# Reading a nanobody interface through its mutations

The target is 2-amino-4-hydroxy-6-hydroxymethyldihydropteridine diphosphokinase from Marinitoga.

Target sequence: MSKKTKIIKVSDIYETEPWGFKDQDIFLNACVLIDTELTPEELLKLCKNIEKTLKRKHRFKWGPREIDLDILYYEDIILEKENLNIPHKHMFDRDFVIVPLNDISPNWKHPIFKKTVEERFNEINKDTIKKYEMEL

Starting nanobody binder, numbered sequentially along its chain: QVQLVESGGALVQPGGSLRLSCAASGFTVSISAARWYRQAPGKEREWVAGMMPGSPYASYEDSVKGRFTISRDDARNTVYLQMNSLKPEDTAVYYCNVISRGDYWGQGTQVTVSS

Predicted starting complex, target first:
Amino acid sequence: MSKKTKIIKVSDIYETEPWGFKDQDIFLNACVLIDTELTPEELLKLCKNIEKTLKRKHRFKWGPREIDLDILYYEDIILEKENLNIPHKHMFDRDFVIVPLNDISPNWKHPIFKKTVEERFNEINKDTIKKYEMEL
Amino acid sequence: QVQLVESGGALVQPGGSLRLSCAASGFTVSISAARWYRQAPGKEREWVAGMMPGSPYASYEDSVKGRFTISRDDARNTVYLQMNSLKPEDTAVYYCNVISRGDYWGQGTQVTVSS
């Protein structure tokens, strides 16, 4: 890879409470802020390659669990392409996105909705989200 | 050819209501975002409301929150702005903006709120 990507901030990890479910499946979500020389299209390709690599390494150990890497935003651009939409269409309607995103990008303003992540965080219902307490 | 045609602008008394329509035609790809802007005489065009089809979330400029509602009728491929409790400061030309592989604007519809 000829272009550099640097991690700037990592959110806490959050879990979604399984309302009405009693199985062992929980969903964990986190957000990462990066500085990258990659274009949006190149970044998507990188994310897809990582997903494929992790699915192959973990499918025998973890069972049917999958890991999804989504591009939420890329600076302030609006990009509408087949299979790549920036900002992500659902980033502002999903509590499991907004909550961790507020850890790392509270002041980022959505170019369509003209609201910051922090403003949306204060509006959205967060009752099913709690911080995941991981022991190292 | 992509076309956006706004309608519904009128002269109305304070406290009144109007519904603006923005009919979209000629799109070969689904609309991914819709916004309303307005421009009062002598002022810059300002954002009023925004939505993304498929998301239940819509956002509003603070001075219109609670009075205006943006919505979409997928069957008619039309974006609406319901404006209630209209005030003289709402007087402006209202513009529809649609994003669908491009950034498209209508020509505007005049809303005048006056006694």

Every structure and outcome here comes from computational prediction rather than measurement.

## Trial 1: M52W/Y57E

The binder's Met52 rests against target Ile112 and Phe113. Its Tyr57 contacts target Phe92, Phe113 and Arg120 and hydrogen-bonds to Glu123. If the budget covers only variants predicted to improve binding, does M52W/Y57E qualify?

Result: It doesn't; predicted binding falls sharply, and the starting design stays. The variant cannot be placed reliably on the target. Tryptophan may crowd its site, or glutamate may suit the two phenylalanines poorly.

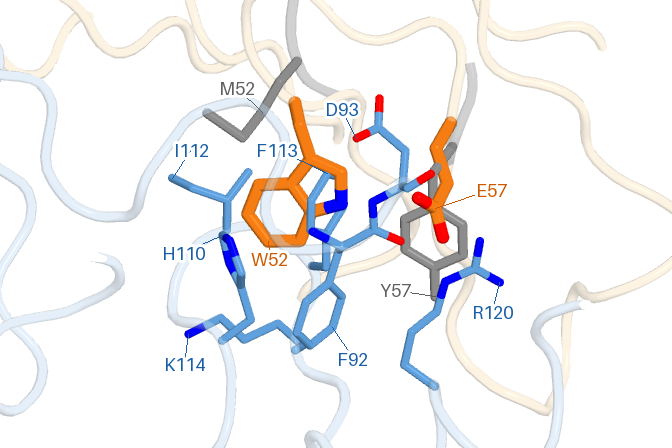
M52W/Y57E overlaid on the earlier pose near target Phe92, Ile112 and Phe113, with old side chains gray, new ones orange and target residues blue. In every panel, a dashed line is a polar contact in that particular model; only those that persist from model to model count as bonds in the text.

## Trial 2: G54F/I99K

Binder Gly54 grazes target His90, while binder Ile99 lies against target Ile78. Is G54F/I99K expected to bind better or worse than the best design so far?

Result: Far worse; predicted binding drops, and neither mutation is kept. No dependable binding arrangement emerges. A charge beside hydrophobic Ile78 could be costly, as could a bulky ring in place of glycine.

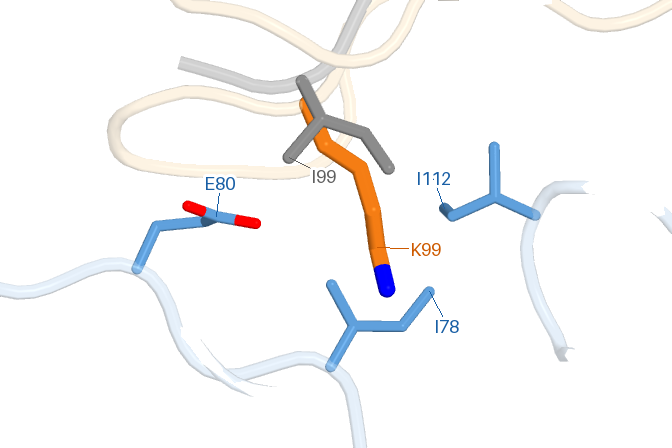
I99K overlaid on the earlier pose, with target Ile78, Glu80 and Ile112.

## Trial 3: M51Q/G54P

Binder Met51 only brushes target Ile112 and Phe113, as binder Gly54 does target His90. Does M51Q/G54P outperform the best design so far in predicted binding?

Result: No, it underperforms badly in the prediction and is dropped. Its position on the target is uncertain, so contacts offer no explanation. Proline may restrict the binder's CDR2 loop, or glutamine may disturb the packing beneath it.

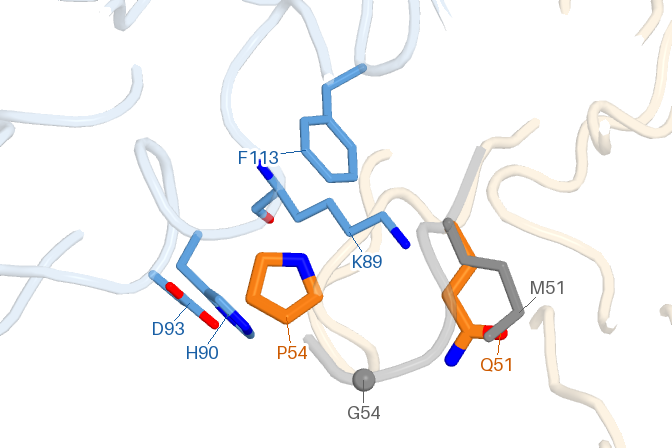
M51Q/G54P overlaid on the earlier pose, with target Lys89, His90 and Phe113.

## Trial 4: G54D/D103E

Binder Gly54 has only its glancing contact with target His90, and binder Asp103 has no consistent partner. Is G54D/D103E predicted to improve binding, or is it a liability?

Result: It improves predicted binding, and both mutations carry forward. Asp54 forms a salt bridge with target Lys89, while Glu103 still makes no steady contact. The new charge pair is the likelier cause, though neither mutation is tested alone.

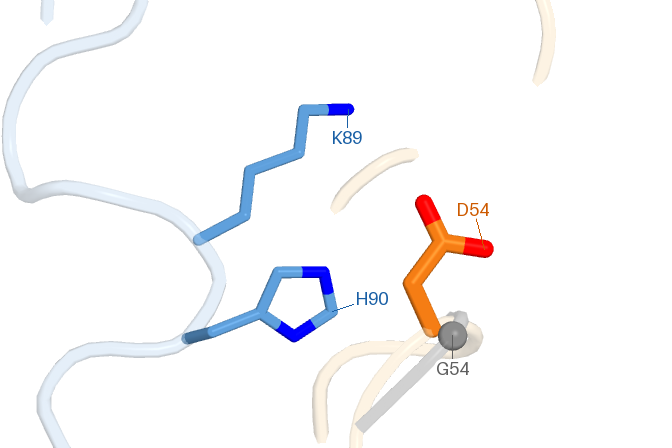
G54D beside target Lys89 and His90.

## Trial 5: G50W/S100L

Binder Gly50 sits just within reach of target Ile112 and Phe113, and binder Ser100 skims target Glu80. With G50W/S100L, is modelled binding tightened or loosened?

Result: Greatly loosened, by the look of the prediction, so the pair is discarded. The variant finds no convincing placement. There may be too little room for tryptophan, and leucine offers an acidic neighbour no polar partner.

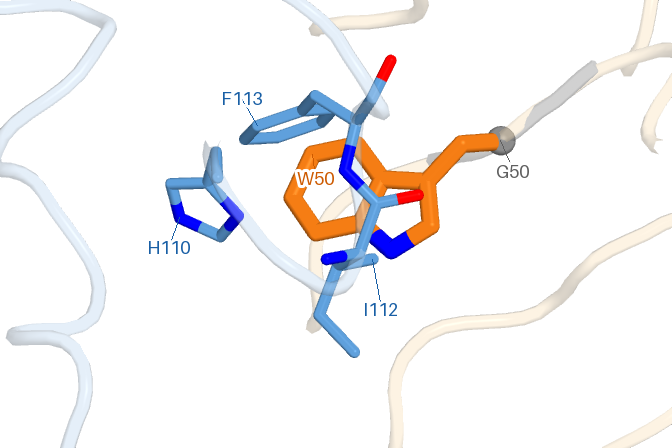
G50W overlaid on the earlier pose, with target His110, Ile112 and Phe113.

## Trial 6: A58K/S100R

Binder Ala58 makes no lasting target contact, and binder Ser100 hardly reaches target Glu80. Is A58K/S100R predicted to be affinity-enhancing, affinity-reducing or affinity-neutral?

Result: Affinity-enhancing, as computed, and this becomes the best design so far. Arg100 makes a salt bridge with target Glu80, although binder Ser32 loses its hydrogen bond to that residue. Lys58 finds no partner, which suggests that the long, positive arginine supplies the gain.

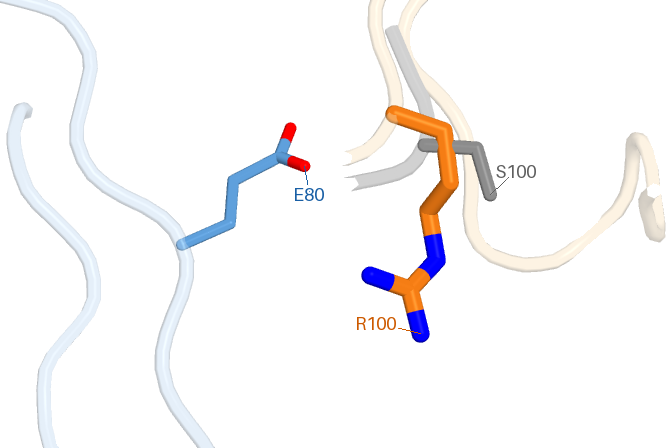
S100R beside target Glu80.

## Trial 7: A33F/S55N

Binder Ala33 sits against target Ile112, and binder Ser55 hydrogen-bonds to target Asp93. Does A33F/S55N qualify for a budget reserved for predicted gains?

Result: It doesn't; predicted binding goes down steeply, and the pair is set aside. Phe33 touches target Ile78 and Glu80 as well as Ile112. Asn55 bonds to the backbone of target Lys89 and merely leans on Asp93. Losing the Asp93 bond, or accommodating the ring, may outweigh the added contacts.

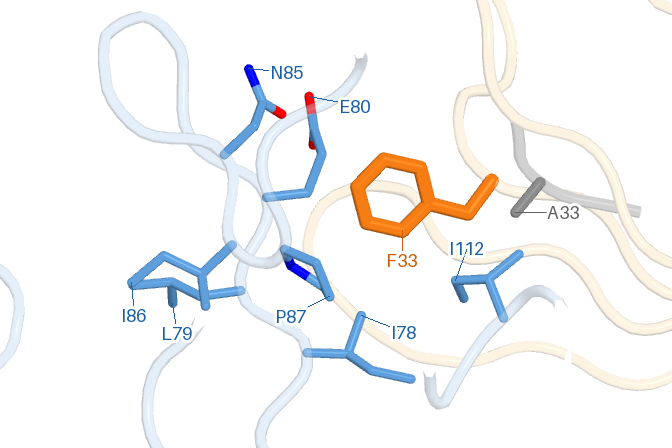
A33F among target Ile78, Glu80 and Ile112.

## Trial 8: S55A/Y57F

The hydroxyls of binder Ser55 and Tyr57 have target Asp93 and Glu123 as their respective hydrogen-bond partners. Should S55A/Y57F be expected to bind better or worse than the best design so far?

Result: Worse; predicted binding drops, so serine and tyrosine stay. Both bonds disappear, although Phe57 retains the ring contacts and its backbone bonds to target Asp93. Binder Trp47, Tyr60 and Asp62 also lose contacts with target Lys115. The missing polar interactions probably contribute.

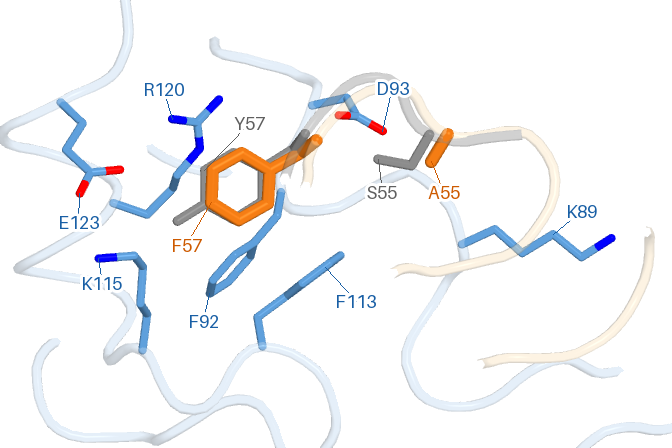
S55A/Y57F with target Phe92, Asp93, Phe113 and Glu123.

## Trial 9: P56I/Y57F

Binder Pro56 rests on target Asp93, and binder Tyr57 contacts target Phe92, Phe113, Arg120 and Glu123. Is P56I/Y57F predicted to outperform the best design so far?

Result: No, it is predicted to underperform by a wide margin and is not kept. Ile56 scarcely meets target Asp93, and target Glu123 loses both its bond to the tyrosine and a salt bridge with binder Lys65. Proline's rigidity may help hold this loop in shape.

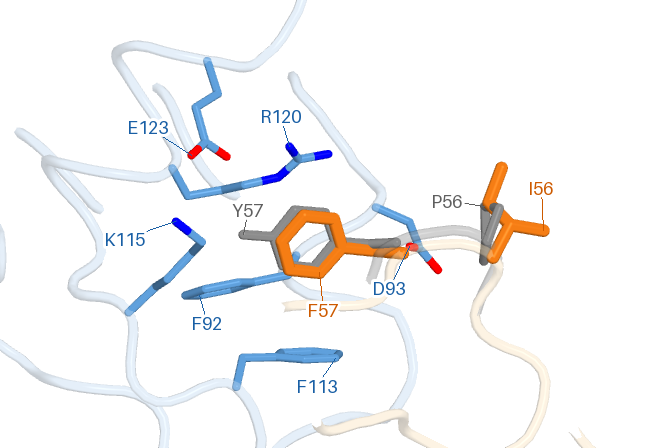
P56I/Y57F with target Phe92, Asp93, Arg120 and Glu123.

## Trial 10: P53S/S55Y

Binder Pro53 has no regular target partner, while binder Ser55 bonds to target Asp93. Does P53S/S55Y improve computed binding, or is it a liability?

Result: It's a predicted liability, and the design stays unchanged. Ser53 remains unengaged, while Tyr55 spreads across target Lys89, His90, Phe92, Asp93 and Phe113, with hydrogen bonds to the target backbone. However, binder Asp54 and Arg100 lose their salt bridges, and binder Pro56 leaves Asp93. The large ring seems to displace more useful contacts.

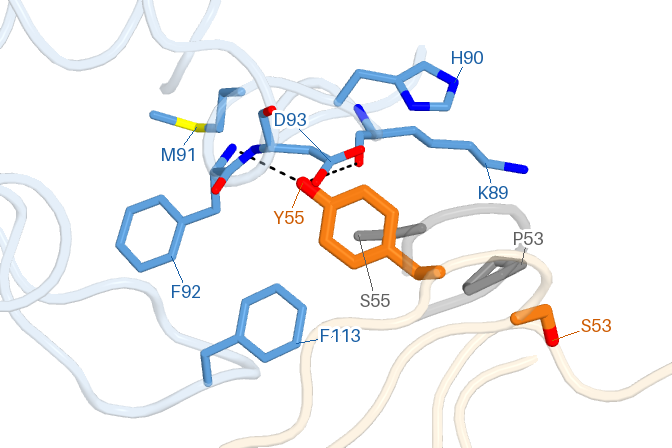
P53S/S55Y with target Lys89, His90, Phe92 and Asp93.

## Trial 11: D54Y/Y57A

Binder Asp54 pairs with target Lys89, and binder Tyr57 lies against target Phe92, Phe113 and Arg120 while bonding to Glu123. Does D54Y/Y57A tighten or loosen predicted binding?

Result: It loosens modelled binding severely and is rejected. No trustworthy arrangement of the complex emerges. Removing a charge pair and a well-packed ring together plausibly leaves too little to anchor the loop.

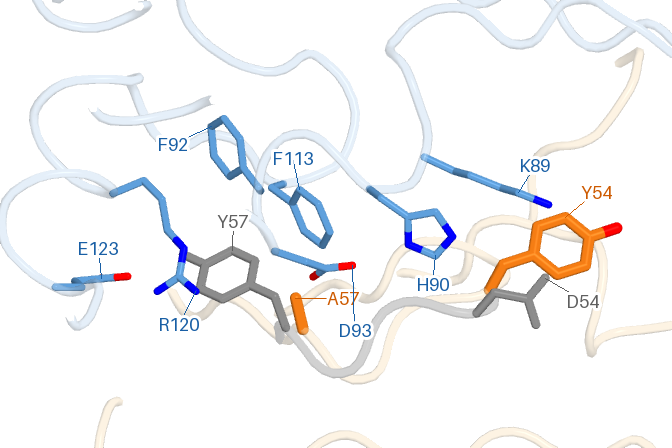
D54Y/Y57A overlaid on the earlier pose, with target Lys89, Phe92, Phe113 and Glu123.

## Trial 12: Y57F/R100S

Binder Tyr57 hydrogen-bonds to target Glu123, and binder Arg100 pairs with target Glu80. Does the prediction class Y57F/R100S as affinity-enhancing, affinity-reducing or affinity-neutral?

Result: Affinity-reducing in the prediction, so neither mutation is adopted. Phe57 preserves the ring packing without the Glu123 bond, and Ser100 barely reaches Glu80. Binder Trp47, Tyr60 and Asp62 again lose contacts with target Lys115. Weaker pairing with both target glutamates is a likely cost.

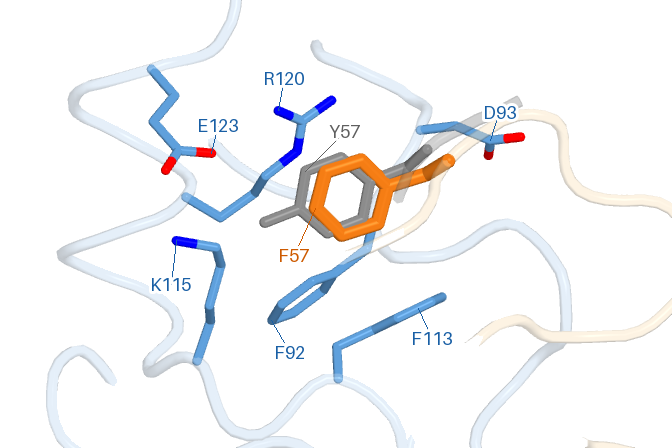
Y57F with target Phe92, Phe113, Lys115 and Glu123.

## Trial 13: P53E/R101N

Binder Pro53 lacks a steady target contact, and binder Arg101 bonds to target Glu80 through its own backbone. With funds only for predicted improvements, does P53E/R101N qualify?

Result: It qualifies; predicted binding goes up, and both mutations join the best design so far. Glu53 takes over the salt bridge to target Lys89 from binder Asp54, while Asn101 keeps the backbone bond. Binder Ser32 regains its bond to target Glu80, and binder Ile99 reaches target Ile112. Position 53 may present an acid to the lysine more favorably, but either mutation could contribute.

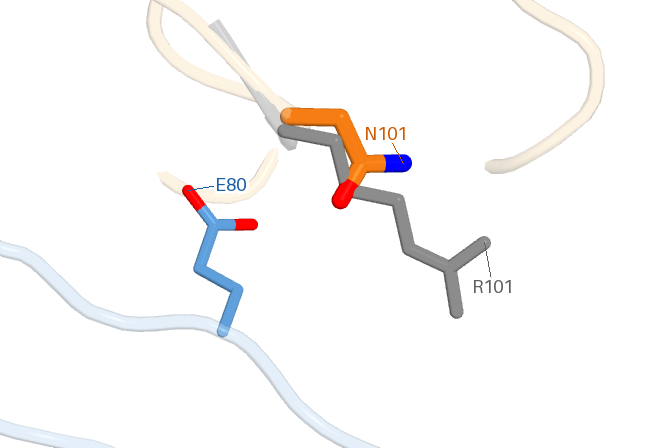
R101N beside target Glu80.

## Trial 14: D54E/S59R

Binder Asp54 now only brushes target Lys89 and His90. Binder Ser59 fits against target Phe113 and Lys115, bonding to the Phe113 backbone. Before ordering D54E/S59R, should we expect better or worse binding?

Result: Much worse; computed binding plunges, and the pair is left behind. The binder's placement is unreliable. Since D54E preserves the charge, suspicion falls more on Arg59, which brings bulk and positive charge near target Lys115.

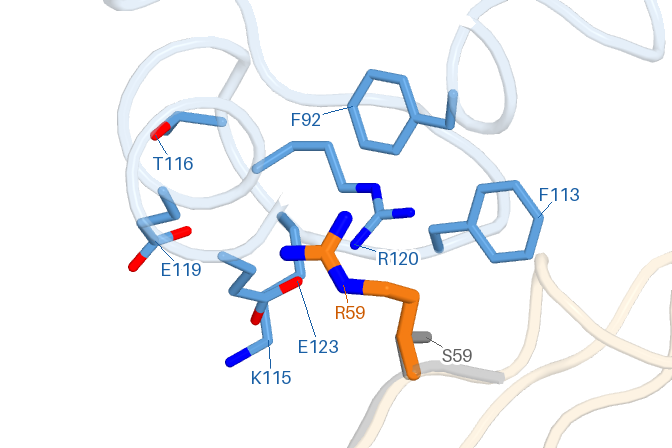
S59R overlaid on the earlier pose, with target Phe113, Lys115 and Arg120.

## Trial 15: Y57V/S59N

Binder Tyr57 and Ser59 both touch target Phe113, with the tyrosine also reaching target Phe92, Arg120 and Glu123. Does Y57V/S59N outperform the best design so far in modelled binding?

Result: No, it falls far short in the prediction and is dropped. Asn59 keeps serine's contacts. Val57 touches target Phe92, Asp93 and Phe113 but misses Arg120 and Glu123, and binder Ser55 loses its bond to Asp93. Valine's short reach is the likelier problem.

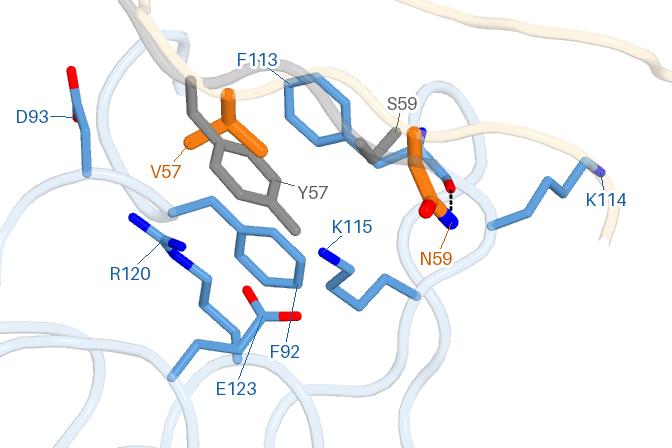
Y57V/S59N with target Phe92, Phe113, Arg120 and Glu123.

## Trial 16: V29S/Y57F

Binder Val29 has no stable target contact, while binder Tyr57 combines ring packing with its bond to target Glu123. Is V29S/Y57F a predicted improvement or a liability?

Result: A liability for predicted binding, so it is not retained. Ser29 gains no partner, and Phe57 still meets target Phe92, Phe113 and Arg120. Only the Glu123 bond goes missing, which points to the tyrosine hydroxyl, although V29S could affect the binder's own structure.

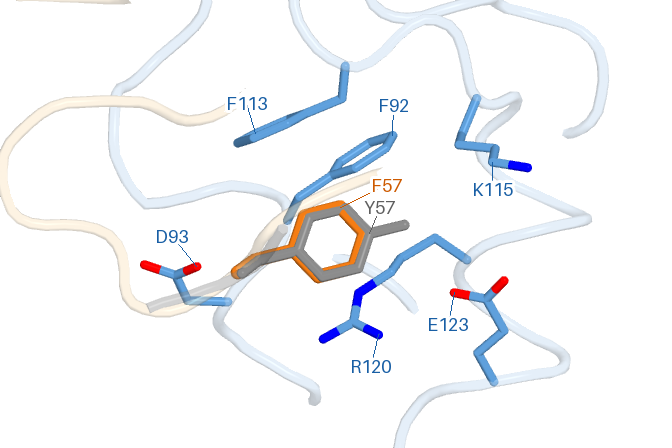
Y57F among target Phe92, Phe113, Arg120 and Glu123.

## Trial 17: Y57F/N101R

Binder Tyr57 bonds to target Glu123, and the backbone of binder Asn101 bonds to target Glu80. With Y57F/N101R, is binding expected to tighten or loosen?

Result: To loosen, judging by the prediction, and the design is unchanged. Arg101 keeps the existing bond and adds one to the Glu80 backbone, while Phe57 again lacks the Glu123 bond. The missing hydroxyl is a recurring suspect, though restoring arginine may also matter.

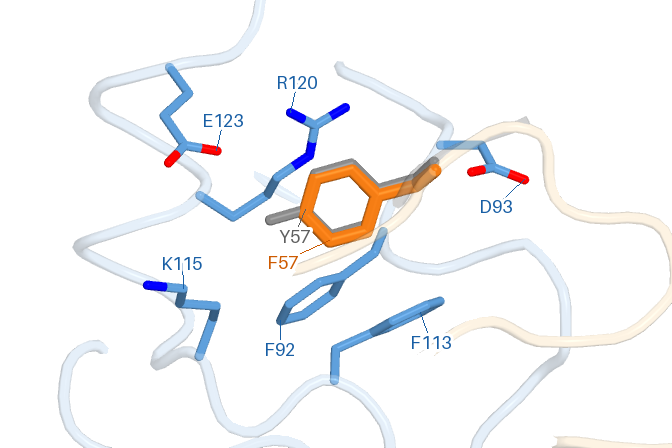
Y57F near target Phe113, Arg120 and Glu123.

## Trial 18: A33V/D54K

Binder Ala33 touches target Ile112, and binder Asp54 lies at the fringe of target Lys89 and His90. Is A33V/D54K computed to enhance affinity, reduce it or leave it alone?

Result: It reduces predicted affinity and is not carried forward. Val33 adds contact with target Glu80, and Lys54 only grazes His90. Binder Arg35 loses its hold on target Pro111 and Ile112. Extra bulk at 33 may shift the binder, and target Lys89 may repel the new lysine.

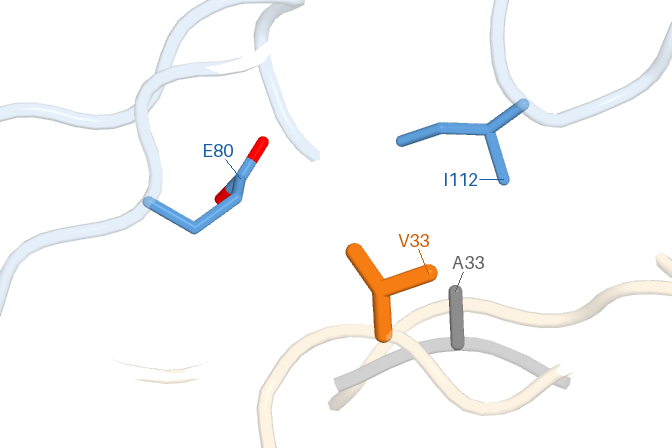
A33V with target Glu80 and Ile112.

## The overall best design

The best design comes from trial 13 and carries P53E/G54D/A58K/S100R/R101N/D103E. It is predicted to bind far better than the starting nanobody, with a confidently modelled interface.

Final sequence: QVQLVESGGALVQPGGSLRLSCAASGFTVSISAARWYRQAPGKEREWVAGMMEDSPYKSYEDSVKGRFTISRDDARNTVYLQMNSLKPEDTAVYYCNVIRNGEYWGQGTQVTVSS

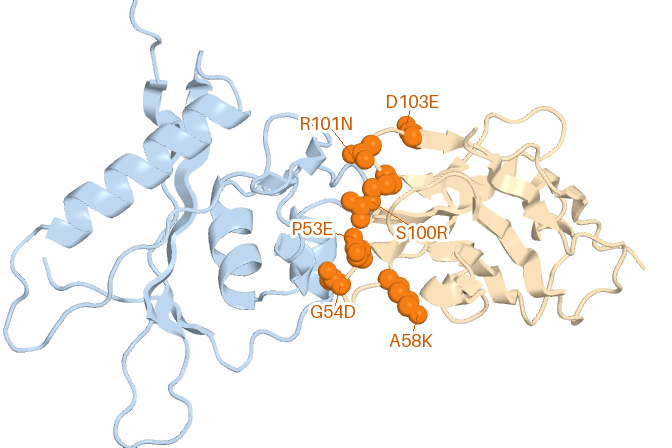
The whole final complex, with the target pale blue, the binder pale orange and side chains that differ from the start as orange spheres.

## What this target wants from a binder

The predictions favor a hydrophobic centre, with binder Ala33, Trp47, Met52, Tyr57 and Ile99 covering target Ile78, Phe92, Ile112 and Phe113. Tyrosine appears to suit position 57 because it supplies both a ring and a hydroxyl for target Glu123. Every variant replacing it fares worse, even with phenylalanine.

Around that centre, they favor complementary charges: an acid at binder position 53 or 54 for target Lys89, and arginine at 100 for target Glu80. The binder's framework adds salt bridges from Asp62 to target Lys115 and from Lys65 to target Glu123. Small hydrogen-bonding serines suit binder positions 55 and 59, facing target Asp93 and the Phe113 backbone, with proline retained at 56.

The predictions discourage larger side chains at binder positions 33, 50, 52, 55 and 59, aromatic residues or proline at 54, and positive charge at 54, 59 or 99. Because mutations come in pairs, these individual preferences remain inferences. Above all, the predictions argue against adding contacts at the expense of existing hydrogen bonds and salt bridges.